# Side-chain swaps in a nanobody against a halobacterial PRC-barrel protein

The target was a PRC-barrel domain-containing protein from Halobacteria, possibly a single domain of it.

Target sequence: MRLSDKDEGKHVVNKAGKKIGMVSRVEGNHAYVDPDPGITDTIKSKLGWGDADEDTYPVDESDIESMDDDEIKLNR

Starting nanobody (VHH): EVQLVESGGGLVQPGRSLTLSCAASGFTVIDYIMGWYRQAPGKQRELVAAIFELVTLYADSVKGRFTISRDNAKNSIYLQMNSLRPEDTALYYCAAPGEDSDTMYWGQGTQVTVSS

Structure prediction before any mutation:
Amino acid sequence: MRLSDKDEGKHVVNKAGKKIGMVSRVEGNHAYVDPDPGITDTIKSKLGWGDADEDTYPVDESDIESMDDDEIKLNR
Amino acid sequence: EVQLVESGGGLVQPGRSLTLSCAASGFTVIDYIMGWYRQAPGKQRELVAAIFELVTLYADSVKGRFTISRDNAKNSIYLQMNSLRPEDTALYYCAAPGEDSDTMYWGQGTQVTVSS
């Protein structure tokens, strides 16, 4: 699977099909993903971190199991 | 039993880099929320960075300078600290919330001192 800027805006799901974010931009072999609010809220709640800001996180091409027009599915 | 052991602290000059490590035992880091906290003298302990699955979060004061990462094979997390400033001086702790709602596991801490 090769990433390109056409993948920007796709949903990202883990192997179990859980939404973990959405692609913000692609650079080289990485998709930079805006995290899903449900996951970030869980982290903030467990760690007591109400004011922390989210940032994008990188997903490498090697982590991708499959993709279609709307979605990237990770192999983990 | 859960254990968290930090290492990699030291004395460094402003603008330099340092990498902290946290080795975990008694649980698998991939399955848990993990964080780095720090406590400067006379201040409350504050969260610096957190990781869960592929998602990372950072305090505003370190965003763009610090990077949290995980190595599942070594059951460890790391904090790469770049462009260090004197205000980053603190005792840095690795931490993980337990499955019980109020349990938090802490390491002993590793001292980072940024001074000329």

The site comprised a helical stretch from target I39 to L47, strand residues including I20 and Y57, and nearby loops. Numbering is sequential along each chain and follows no antibody scheme. All structures and outcomes were computed, not measured, and real binding may differ. Each mutant was made from, and compared with, the best design so far, termed the baseline.

## A50K, L54I, V55D, L57G

The CDR2 swaps A50K, L54I, V55D and L57G weakened predicted binding. They added charges and removed aliphatic side chains, but neither the mutant nor the starting nanobody was placed reliably, so contacts offered no explanation.

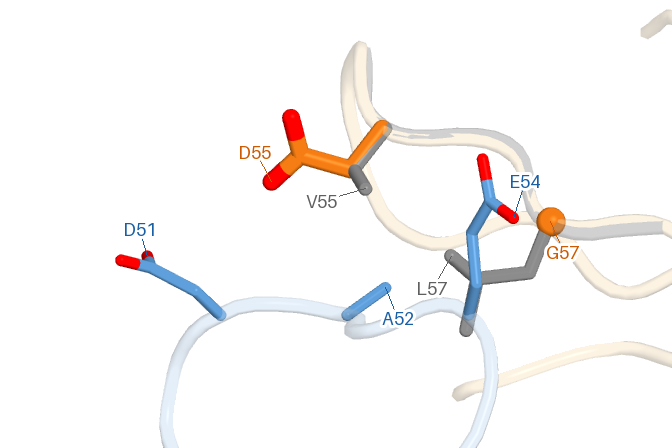
V55D and L57G near target D51, A52 and E54, with the old binder laid onto the new pose (old side chains gray, new orange, target blue). The close-ups each come from a single predicted structure, whose polar contacts are dashed; the text follows the consensus of the predictions, so the two can differ.

## Y58M

Y58M was modeled next and appeared to leave binding unaffected. A flexible thioether replaced an aromatic ring in CDR2, and the binding mode remained uncertain.

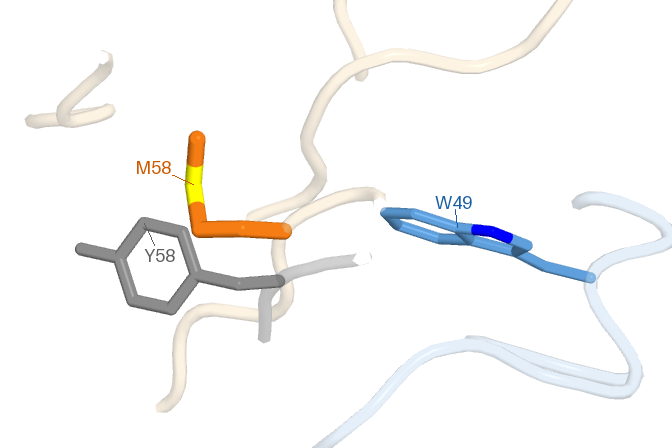
Y58M beside target W49.

## L54V

In mutant L54V, predicted binding was preserved. Shortening this CDR2 side chain produced no dependable pose, and the starting design was kept.

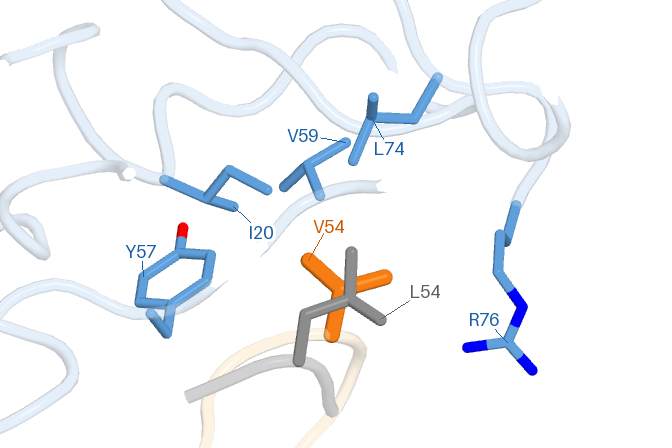
L54V with target I20, Y57, L74 and R76.

## I33F, E53H, T56V, M104W

I33F, E53H, T56V and M104W lowered computed binding. CDR1 and CDR3 gained aromatic bulk while CDR2 lost a charge and a hydroxyl. Without a settled interface, the cause was unclear.

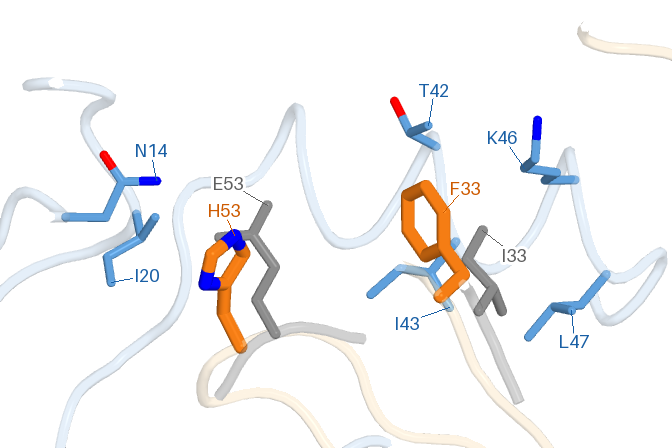
I33F and E53H with target N14, I20, I43 and K46.

## E53Y, L54M, P97W

When modeled, E53Y, L54M and P97W seemed to make little difference to binding. New aromatic rings in CDR2 and CDR3, together with a methionine, left the placement unresolved.

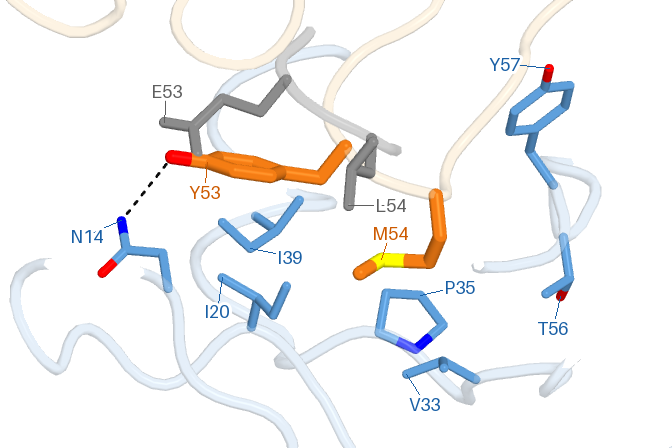
L54M and E53Y with target N14, I20, I39 and Y57.

## A50D, L54F, T56V, Y58H

For mutant A50D, L54F, T56V, Y58H, expected binding was diminished. The remodeled CDR2, with an added acid and different rings, gave no trustworthy contacts to interpret.

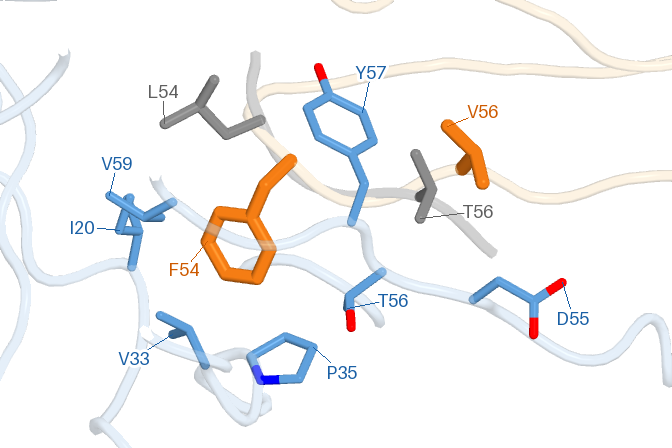
L54F and T56V with target I20, P35 and Y57.

## T56P

T56P greatly strengthened predicted binding and became the baseline. The nanobody now adopted a well-defined pose, with P56 of CDR2 resting against target Y57. Proline restricts the backbone and offers a nonpolar ring that suits an aromatic face, so loop shape, direct contact or both may have contributed.

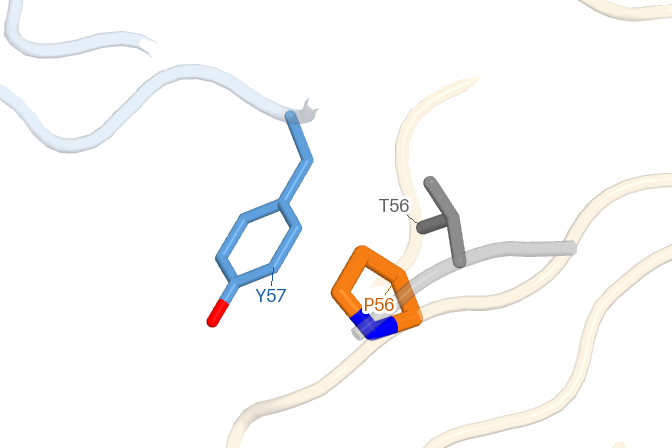
T56P beside target Y57.

## F52Y, P56T, L57M, P97V

The model of F52Y, P56T, L57M and P97V indicated impaired binding. Binder Y52 kept the phenylalanine's contacts with target I39, T42 and I43 and added a hydrogen bond to K18. However, the restored threonine left target Y57 and only grazed D55. Binder M57 exchanged target T40 for A52, while V97 in CDR3 kept target K46 but lost L47. Removing the proline plausibly contributed, although a defined pose survived without it.

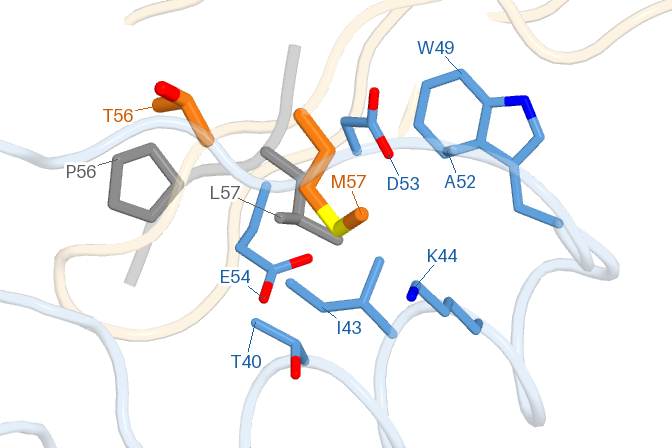
L57M and P56T with target T40, I43, W49 and A52.

## L54F, L57M, P97V

Mutant L54F, L57M, P97V showed reduced binding in the prediction. Binder F54 added target L74 to the leucine's I20 and R76 contacts, and binder M57 additionally reached target A52. The valine again lost target L47, and framework K63 lost its hydrogen bond to the backbone of target D53. Broader contact from CDR2 thus did not ensure a better design.

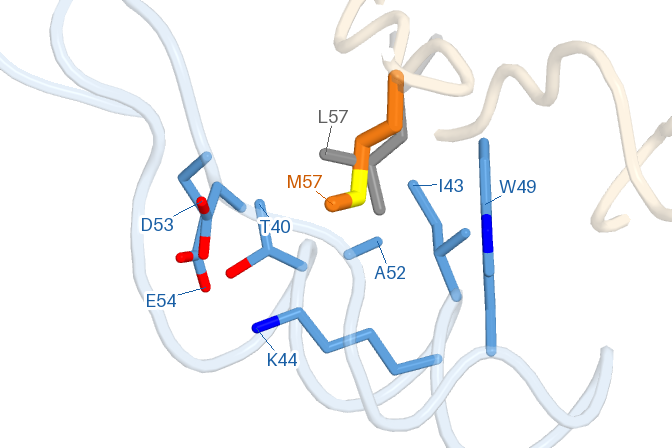
L57M with target T40, I43, K44, W49 and A52.

## F52V, P56G, E99M, D100E

F52V, P56G, E99M and D100E sharply weakened computed binding, and the pose became uncertain. In the baseline, binder F52 had covered target I39, T42 and I43, the backbone of binder E99 had hydrogen-bonded to target K46, and binder D100 had brushed the same lysine. A smaller side chain against the helix and a flexible glycine replacing proline were plausible causes, though neither was tested alone.

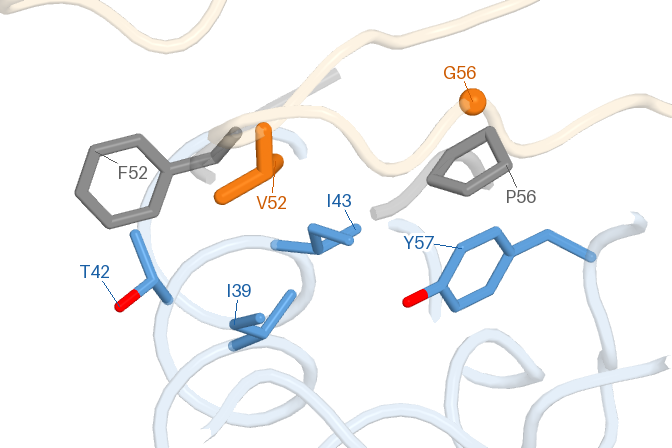
F52V and P56G with target I39, T42, I43 and Y57.

## L57I, Y58M, P97V, G98A

Modeled together, L57I, Y58M, P97V and G98A appeared to enhance binding, and all were carried forward. Binder I57 retained target T40, I43, K44 and W49 while releasing E54, and binder M58 stayed peripheral.

CDR3 engaged target K46 differently. Binder A98 lacked the glycine's backbone hydrogen bond to it, but the S101 backbone supplied one and D102 formed a salt bridge. Binder E99 also met target T42. Pairing the lysine with a carboxylate may have helped, but no single swap could be credited, and P97V had also occurred in poorer mutants.

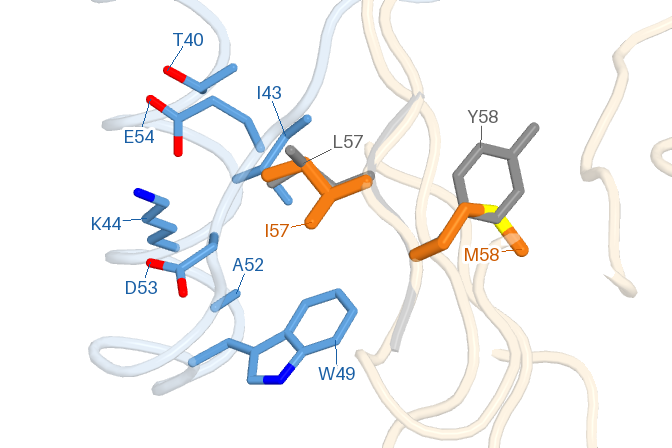
L57I and Y58M with target T40, I43, K44, W49 and D53.

## E53N, S101R, M104L

In mutant E53N, S101R, M104L, predicted binding was enhanced, giving a new baseline. Binder N53 stayed against target K18 and I39, although the glutamate's salt bridge to K18 and hydrogen bond to N14 disappeared. In CDR3, R101 kept the backbone hydrogen bond to target K46, and L104, like the methionine, only skimmed target L47. These contacts did not explain the gain.

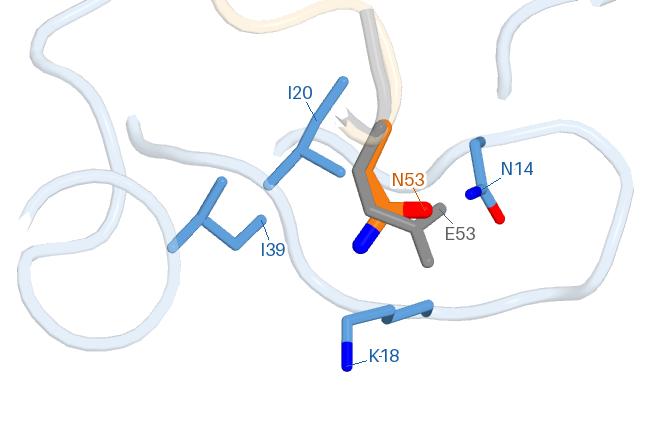
E53N with target N14, K18, I20 and I39.

## I33L, V55L, P56T, D102L

I33L, V55L, P56T and D102L severely weakened expected binding and left no reliable pose. Binder I33 in CDR1 had lain against target I43, K46 and L47, and binder V55 among target I20, P35, I39 and Y57. Leucine may have fitted poorly where these β-branched residues sat. The mutant also lacked the proline and the carboxylate that had paired with target K46, so the causes could not be separated.

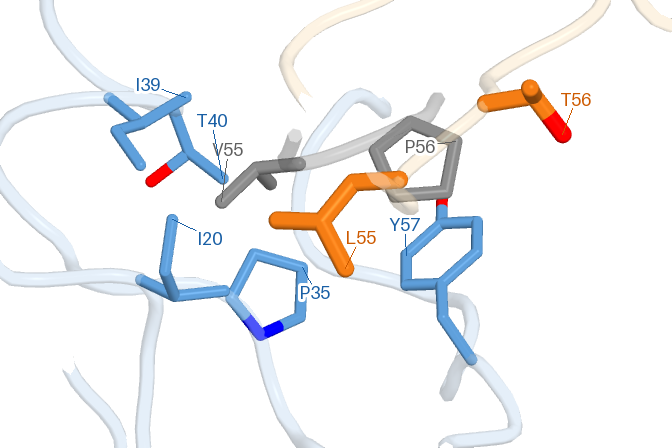
V55L and P56T with target I20, P35, I39 and Y57.

## N53Y, V55M, A98Q

Modeling N53Y, V55M and A98Q suggested greatly impaired binding, with the nanobody no longer placed convincingly. Each swap enlarged a binder side chain: position 53 beside target K18 and I39, position 55 in its hydrophobic patch, and position 98 near target K46. Crowding was therefore a possible explanation.

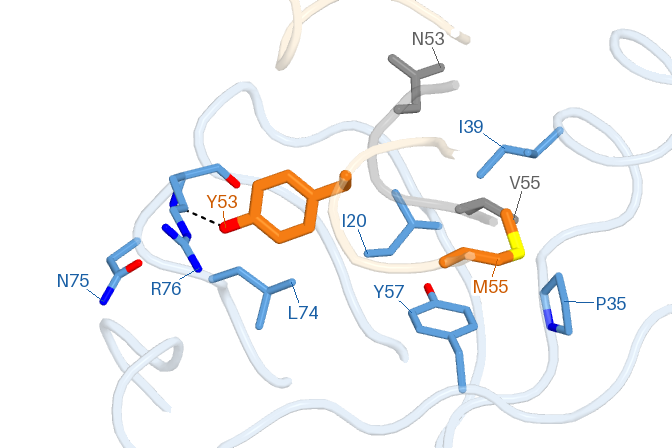
V55M and N53Y with target I20, P35, I39 and Y57.

## I33Y, L54V, R101K

For mutant I33Y, L54V, R101K, computed binding was much diminished. Binder Y33 gained target T42 but lost L47, and the shorter binder V54 kept target R76 but no longer reached I20. Binder K101 preserved the backbone bond to target K46. Neighboring contacts shifted too, as binder F52 left target T42 and binder N53 moved from target K18 and I39 to N14. The lost hydrophobic contacts may have outweighed the additions, including a hydrogen bond from binder Y37 to the target L47 backbone.

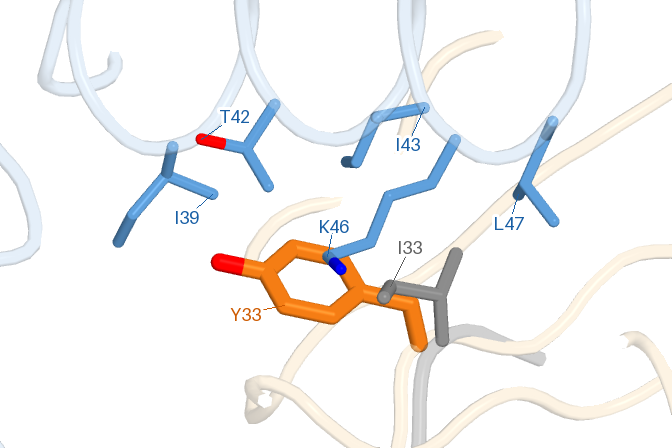
I33Y with target T42, I43, K46 and L47.

## I33F, P56L, R101S, L104G

I33F, P56L, R101S and L104G greatly weakened predicted binding, and no dependable interface remained. The swaps put a ring where isoleucine had met the target helix, removed the proline beside target Y57 and trimmed CDR3 side chains. Serine at binder position 101 had previously supported the bond to target K46, making the other changes likelier causes.

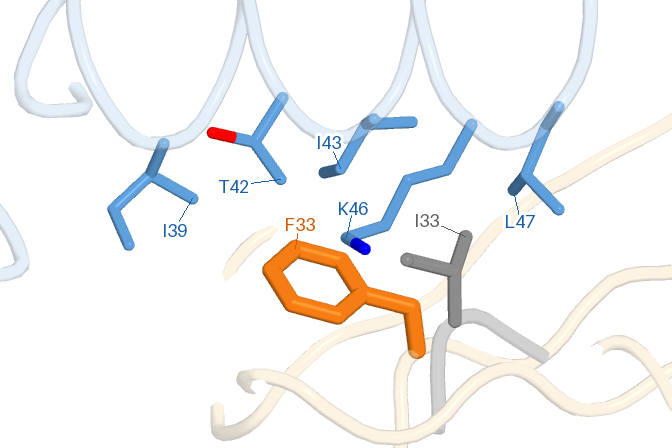
I33F with target I39, I43, K46 and L47.

## The final design and the target's preferences

The best design carried E53N, T56P, L57I, Y58M, P97V, G98A, S101R and M104L. It had a confidently modeled interface and was predicted to bind far better than the starting nanobody.

Final sequence: EVQLVESGGGLVQPGRSLTLSCAASGFTVIDYIMGWYRQAPGKQRELVAAIFNLVPIMADSVKGRFTISRDNAKNSIYLQMNSLRPEDTALYYCAAVAEDRDTLYWGQGTQVTVSS

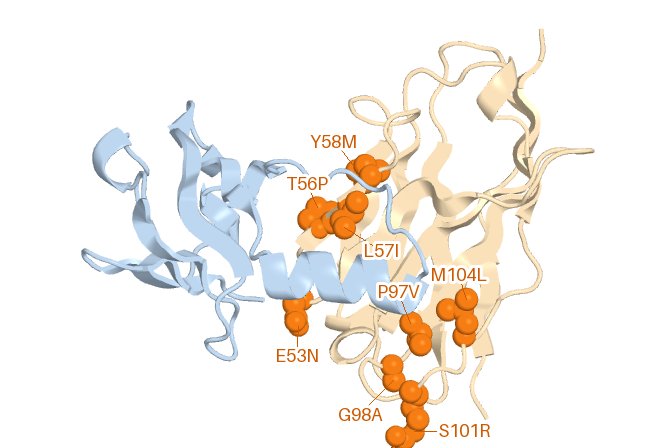
The final complex, with the target pale blue, the binder pale orange and side chains that differ from the start as orange spheres.

The predictions favored a largely hydrophobic interface centered on CDR2. Proline at binder position 56, against target Y57, had the clearest support, being the only swap that helped in isolation. Around it, the best design placed aromatic F52 and aliphatic I33 and I57 on the target helix, compact V55 among target I20, P35, I39 and Y57, and L54 against target I20 and R76. Binder A50 and framework L47 covered target W49, and neutral N53 sufficed beside target K18. CDR3 supplied the polar component, surrounding target K46 with the E99 and R101 backbones and the D102 carboxylate.

The predictions disfavored mutants that replaced binder P56 or I33, shrank F52, enlarged V55 or placed methionine at position 57, although all these changes came with other swaps. They favored keeping compact nonpolar side chains on the target's hydrophobic surface and polar partners around its K46 over simply adding bulk or hydrogen bonds.